Engineer: The target is the TRAM domain of Bacteroides fragilis RimO, the ribosomal protein uS12 methylthiotransferase: ASKVGQKMKVIIDRIEGEYYIGRTEFDSPEVDPEVLIRCEGDNLMIGNFYQVQVIDSDEFDLFGEII

The starting nanobody, numbered sequentially: QVQLQESGGGLVQAGGSLRLSCAVSGIEASKLIMYWYRQAPGKQRELVAIINRSGEIIYADSAKGRFTISRDNTKNTVYLQMDNLKPEDTAVYYCNADRGLRPYWGQGTQVTVSS

Modelled complex:
């Protein structure tokens, strides 16, 4: 909720179902939150960084849109 | 099954206003991330606005300050209020939804802004 609207750099780790799954870079030693980006015709490359805007969240995950 | 039906498009003079509607059936609209896109002839489809499941909103730069997305849960409808319309806003406007399985698209509604 508080993160909606934030823009962040996300590396794509894998595809699960209808989502690309990525993570952000943080200095924190904690587990990074997963960022889910829908597979909407774009061909994102695993291992590449993308600029992502957070559009929604729930208990465990962020949902993002490529900008 | 989920269906989206846009309405409210039409011809309007520059500076005018229109309100587009996206009627959602088959699921509560608040369970979807809802998008408005537009596509002008010969151009790529572009994002206009997003309203997420909790009602938080994101606008594309081209829409900020002029367009307002909203959701009425009692009517299960998402709206796009478009003010101060310009000829470059002329496009087919689509509502689109994501539930994490596959996208749902409406048929589109034509907005034409004359100078």
């Amino acid at each position: 909720a508080s993160k909606v609207g934030q823009k962040m750099k996300v590396i794509i780790d894998r595809i699960e179902g209808e989502y690309y799954i990525g993570r952000t870079e943080f200095d924190s030693p904690e587990v990074d939150p997963e960022v889910l980006i829908r597979c909407e015709g774009d061909n994102l490359m695993i291992g590449n960084f993308y600029q992502v805007q957070v559009i929604d969240s729930d208990e465990f995950d962020l949902f993002g849109e490529i900008i | 099954q989920v269906q989206l039906q846009e309405s409210g498009g039409g011809l309007v003079q520059a500076g005018g206003s229109l309100r587009l509607s996206c009627a959602v059936s088959g699921i509560e609209a608040s369970k979807l991330i809802m998008y408005w896109y537009r596509q002008a002839p010969g151009k790529q489809r572009e994002l206009v606005a997003i309203i997420n499941r909790s009602g938080e909103i994101i606008y594309a730069d081209s829409a900020k300050g002029r367009f307002t997305i909203s959701r009425d849960n009692t009517k299960n409808t998402v709206y796009l209020q478009m003010d101060n319309l310009k000829p470059e806003d002329t496009a087919v406007y689509y509502c689109n939804a994501d539930r994490g399985l596959r996208p749902y698209w409406g048929q589109g509604t034509q907005v034409t802004v004359s100078s």

Analyst: All structures and outcomes here are computed predictions, with no binding measured.

Engineer: Briefly: P103D and binding?

Analyst: No appreciable effect is predicted. In CDR3, Pro103 rests against target Glu40, whereas aspartate forms a salt bridge with target Arg38. The trade appears even, so proline stays.

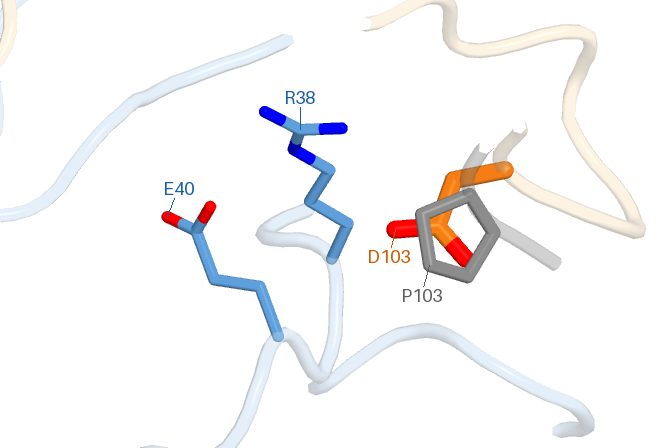
P103D near Arg38 and Glu40, with the old side chain gray, the new one orange and target residues blue. Each close-up shows one of several predicted models, with close polar atoms joined by dashes; the text follows the consensus of the predictions, so the two can differ.

Engineer: How does Y35W+L101I look for binding?

Analyst: Unremarkable, with predicted binding about unchanged. In CDR1, tryptophan keeps Tyr35's packing against target Arg38 and Ile55 and hydrogen-bonds to Glu65. In CDR3, Leu101 only grazes target Glu18, while Ile101's backbone hydrogen-bonds to Tyr19. Neither change is kept.

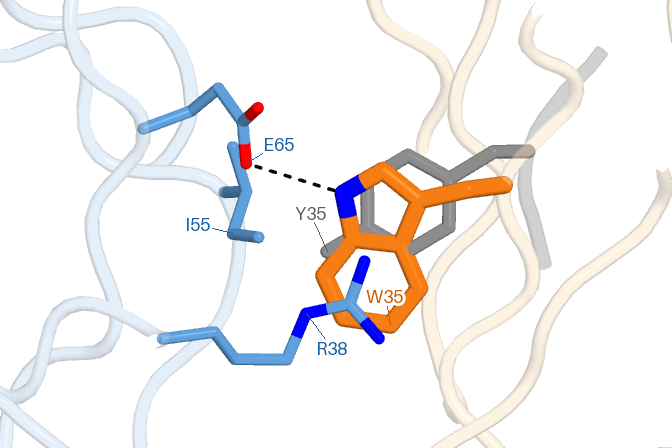
Y35W with target Arg38, Ile55 and Glu65.

Engineer: Summarise the binding consequence of A97G.

Analyst: Reduced predicted binding, and the variant cannot be placed reliably. Ala97 in CDR3 only brushes target Arg38, so contacts explain little; glycine may loosen the loop. Alanine stays.

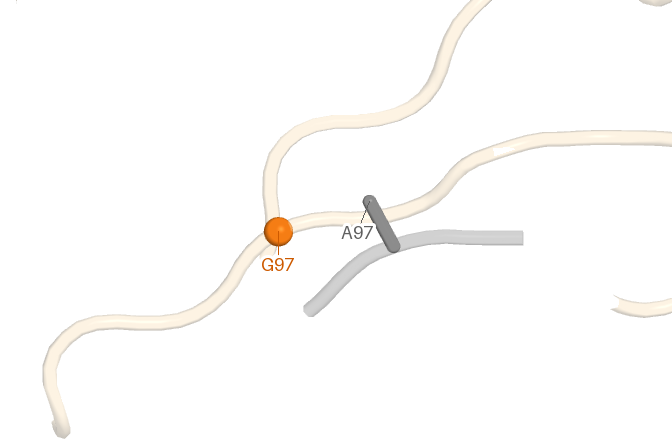
A97G, with no target residue close enough to draw.

Engineer: Can Y35N be regarded as beneficial?

Analyst: No, it is predicted to be detrimental, with an uncertain pose. Tyr35 lies against target Arg38, Ile55 and Glu65. Since tryptophan is tolerated alongside L101I, the site probably needs a broad aromatic surface, which asparagine lacks.

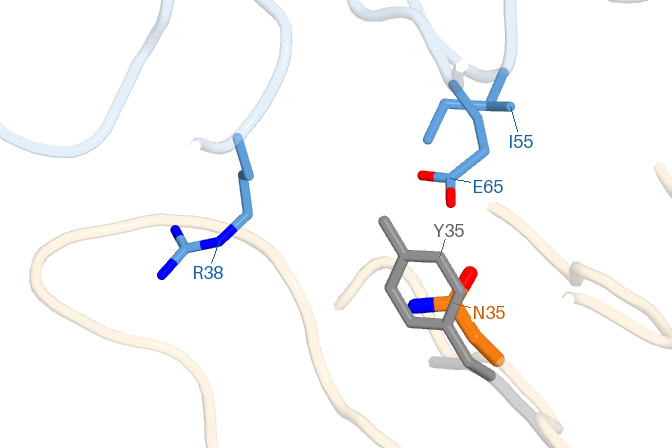
Y35N with target Arg38, Ile55 and Glu65.

Engineer: Does D98F+L101S make this binder stickier?

Analyst: No, about equally sticky in the prediction. In CDR3, phenylalanine retains Asp98's packing on target Arg38 and adds Tyr19, while Ser101, like leucine, hardly reaches target Glu18. The starting nanobody remains the working design.

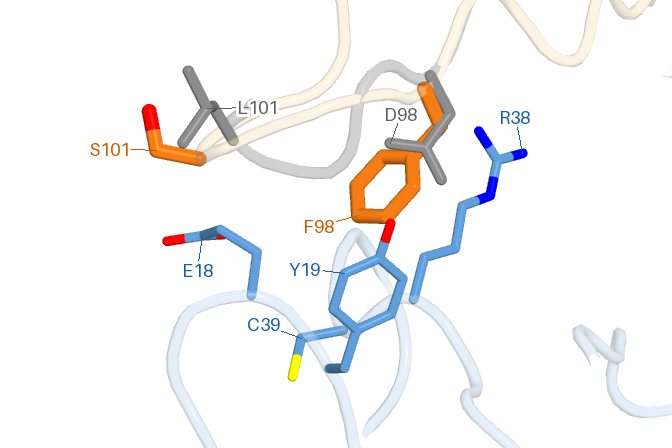
D98F+L101S with target Glu18, Tyr19, Arg38 and Cys39.

Engineer: Does I33Y hurt binding?

Analyst: Yes, it is predicted to hurt, and no dependable pose emerges. Ile33 in CDR1 sits against target Asp56, where a tyrosine ring may be too bulky. Isoleucine stays.

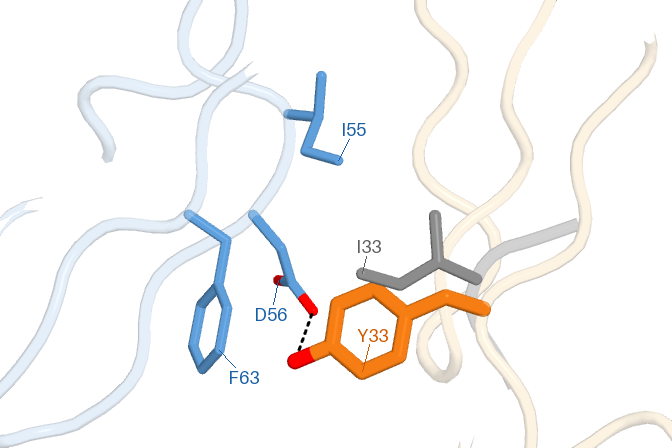
I33Y with target Ile55, Asp56 and Phe63.

Engineer: Briefly: I50P and binding?

Analyst: It impairs predicted binding, leaving the placement unclear. Ile50 in CDR2 makes hydrophobic contact with target Ile55. Proline is shorter and lacks a backbone NH, so it could weaken both that packing and the binder's strand.

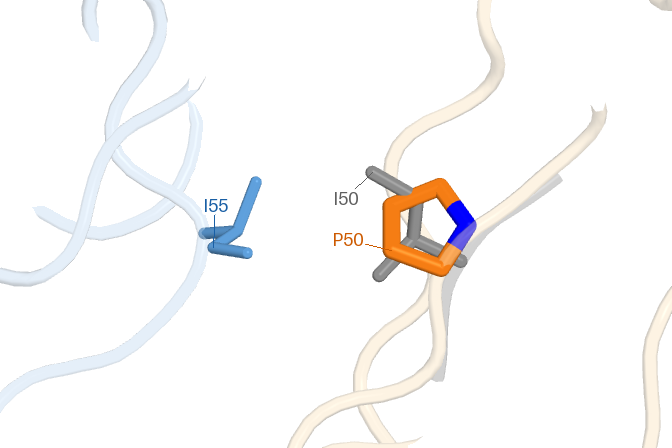
I50P with target Ile55.

Engineer: How does L101R look for binding?

Analyst: Promising: predicted binding improves. Where leucine skims target Glu18, arginine forms salt bridges with Glu16, Glu34 and Asp61 and packs against Leu36. That acidic cluster probably outweighs the like charge of nearby target Arg14.

Elsewhere, the binder's framework Arg45 pairs with target Glu40 and its Leu47 meets Glu65, while its Tyr37 and Asn52 lose hydrogen bonds to target Arg38 and Asp56, respectively. This becomes the working design.

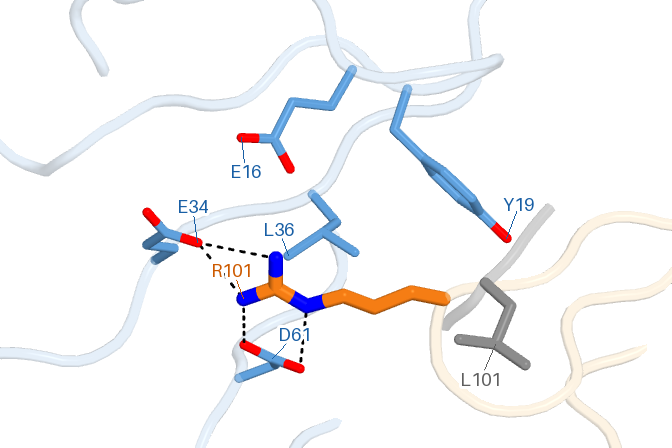
L101R with target Glu16, Tyr19, Glu34, Leu36 and Asp61, the old binder laid onto the new pose.

Engineer: Summarise the binding consequence of D98T.

Analyst: Reduced binding, as modelled. Asp98 now forms a salt bridge with target Arg38 and a hydrogen bond with Tyr19. Threonine hydrogen-bonds to both and touches Phe63, but gives up the charge pairing, which may matter in this setting. Aspartate stays.

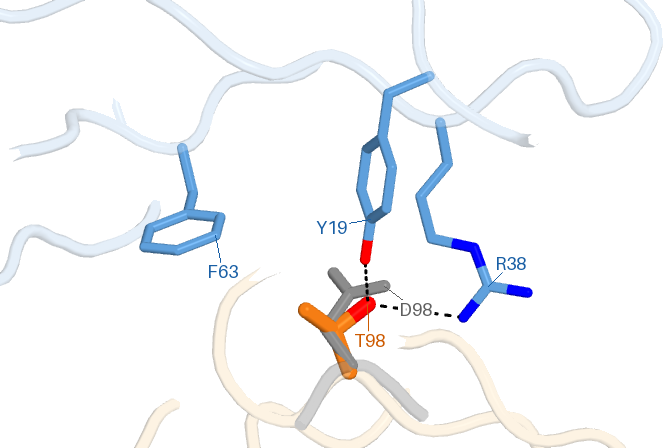
D98T with target Tyr19, Arg38 and Phe63.

Engineer: Can I58V+P103D be regarded as beneficial?

Analyst: No, it is predicted to be strongly detrimental, with no trustworthy pose. Ile58 in CDR2 contacts target Gln53 and Ile55, and Pro103 now rests on target Glu18 and Tyr19. Aspartate, harmless earlier, might now be repelled by Glu18, but the pair's effects cannot be separated. Both are dropped.

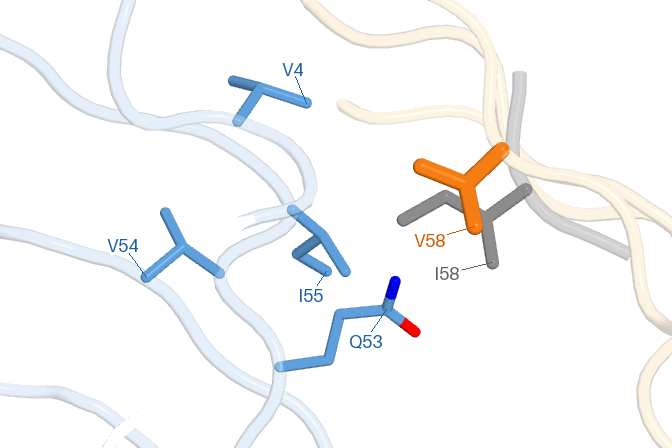
I58V with target Val4, Gln53, Val54 and Ile55.

Engineer: Does I58T+N96L make this binder stickier?

Analyst: Yes, it is predicted to be stickier. Thr58 keeps contact with target Ile55 but loses Gln53. In CDR3, leucine preserves Asn96's packing on target Arg38 and trades a hydrogen bond to Glu40 for packing. These contacts do not clearly explain the gain, and neither change can be credited alone. Both enter the working design.

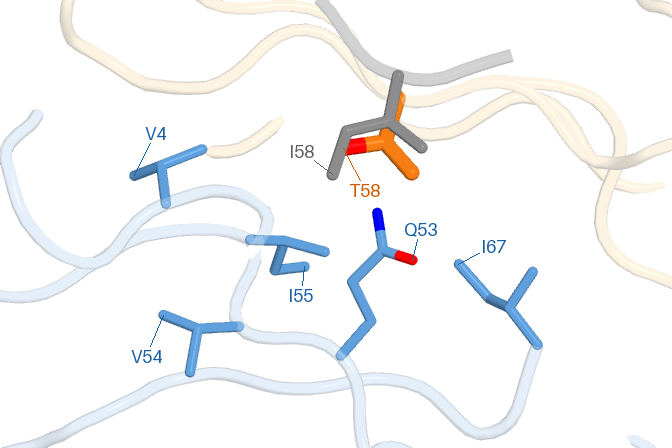
I58T with target Val4, Gln53, Val54, Ile55 and Ile67.

Engineer: Does S54T+L96S hurt binding?

Analyst: No, it is predicted to help. Position 54 in CDR2 makes no lasting target contact with either residue. Ser96 replaces leucine's packing on target Arg38 and Glu40 with a hydrogen bond to Arg38, whose guanidinium suits a hydroxyl partner.

The binder's Trp105 also gains a hydrogen bond to target Glu18, while its Tyr37 loses one to Glu65 and its Thr58 leaves Ile55. Both changes carry forward, their separate contributions unknown.

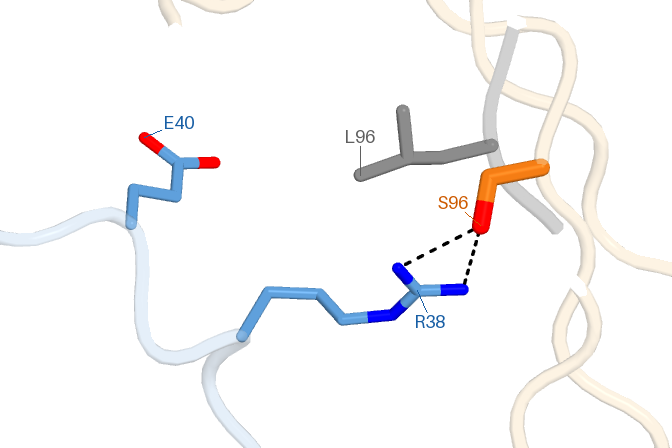
L96S with target Arg38 and Glu40.

Engineer: Briefly: D98T on this working design, and binding?

Analyst: It improves predicted binding. Threonine again replaces the salt bridge to target Arg38 with a hydrogen bond, keeping aspartate's contacts with Tyr19 and Phe63. This time the binder's Asn52 and Thr58 gain packing on target Ile55, as its Ile50 does on Glu65, although its Tyr35 leaves Ile55.

Threonine's own contacts match the earlier variant, so the reversal probably reflects the intervening changes at positions 54, 58 and 96. Thr98 is kept.

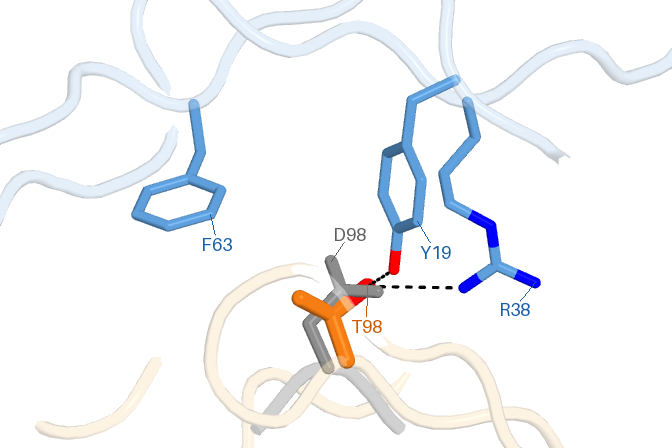
D98T with target Tyr19, Arg38 and Phe63.

Engineer: How does T98Q+R101I look for binding?

Analyst: Very poor; predicted binding deteriorates sharply, and the pose is unresolved. Isoleucine cannot reproduce Arg101's salt bridges to target Glu16, Glu34 and Asp61, and the longer glutamine may fit badly by target Tyr19 and Arg38. Either could be responsible; neither is kept.

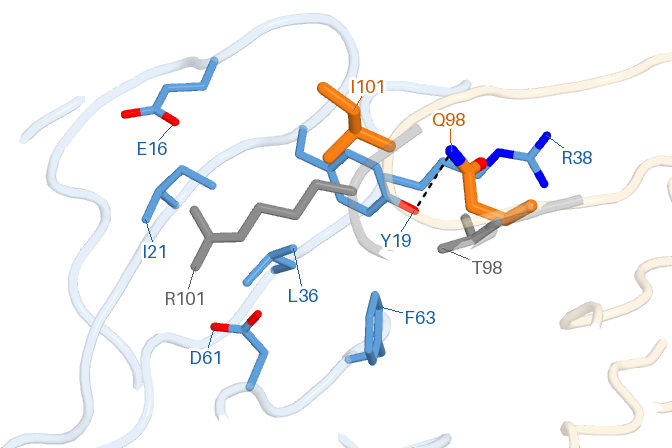
T98Q+R101I with target Glu16, Tyr19, Arg38, Asp61 and Phe63.

Engineer: Summarise the binding consequence of E56Y.

Analyst: Essentially unaltered binding is predicted. In CDR2, tyrosine keeps Glu56's contact with target Val4, reaches Gly5 and hydrogen-bonds to Gln53. However, the binder's Asn52 and Thr58 lose packing on target Ile55, and Thr58 also leaves Ile67, perhaps cancelling the gain. Glutamate stays.

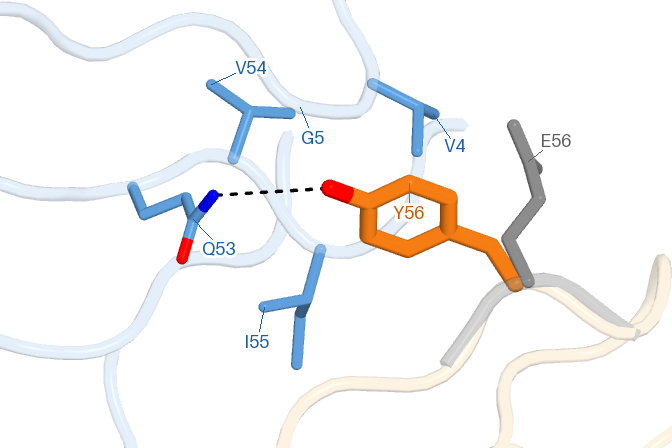
E56Y with target Val4, Gly5, Gln53, Val54 and Ile55.

Engineer: Can N52H be regarded as beneficial?

Analyst: No, it is predicted to be highly detrimental, and the binder's placement becomes doubtful. Asn52 in CDR2 hydrogen-bonds to the backbone of target Ile55 and nestles against Ile55 and Asp56. A larger imidazole probably cannot match that geometry. Asparagine stays.

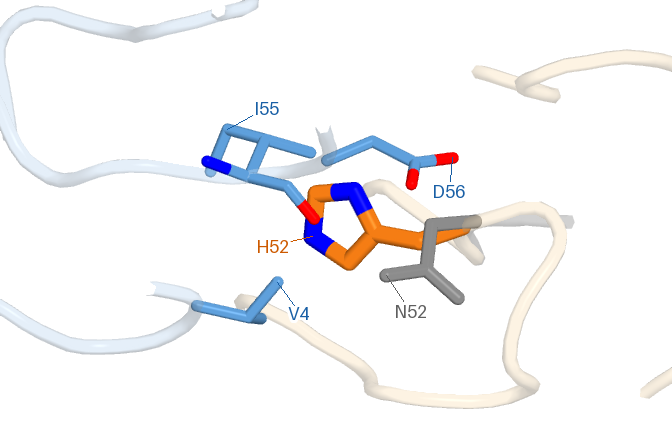
N52H with target Val4, Ile55 and Asp56, the variant laid onto the earlier design's pose.

Engineer: Which design is best overall?

Analyst: The one carrying S54T+I58T+N96S+D98T+L101R, with a confidently modelled interface and far better predicted binding than the start: QVQLQESGGGLVQAGGSLRLSCAVSGIEASKLIMYWYRQAPGKQRELVAIINRTGEITYADSAKGRFTISRDNTKNTVYLQMDNLKPEDTAVYYCSATRGRRPYWGQGTQVTVSS

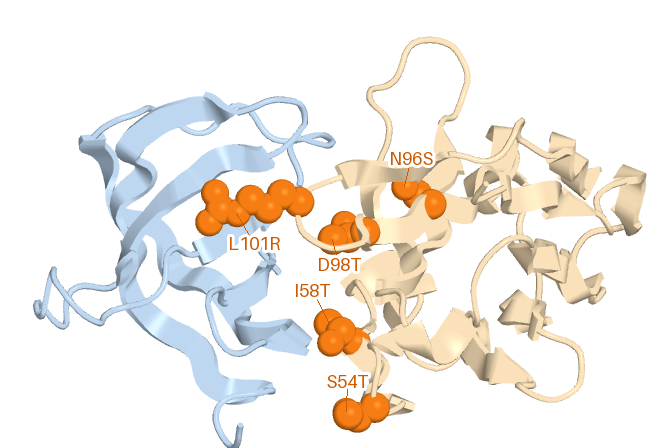
The whole final complex, with the target pale blue, the binder pale orange and side chains that differ from the start as orange spheres.

Engineer: What does this target want from a binder?

Analyst: The predictions favor a long, positive side chain at binder position 101, reaching target Glu16, Glu34 and Asp61, with framework Arg45 pairing with target Glu40. Around target Arg38 and Tyr19, they favor an aromatic residue at binder position 35 and small hydroxyl side chains at 96 and 98, though Thr98 helps only in the later background.

Along target Ile55 and Asp56, they favor the binder's aliphatic Ile33 and Ile50 and its compact, hydrogen-bonding Asn52. Binder Arg53 supplies a salt bridge to Asp56, and Thr58 packs against target Ile55 and Ile67.

They disfavor tyrosine at binder position 33, asparagine at 35, proline at 50, histidine at 52 and glycine at 97, as well as the pairs I58V+P103D and T98Q+R101I. Extra contacts alone, as with Tyr56, need not improve predicted binding.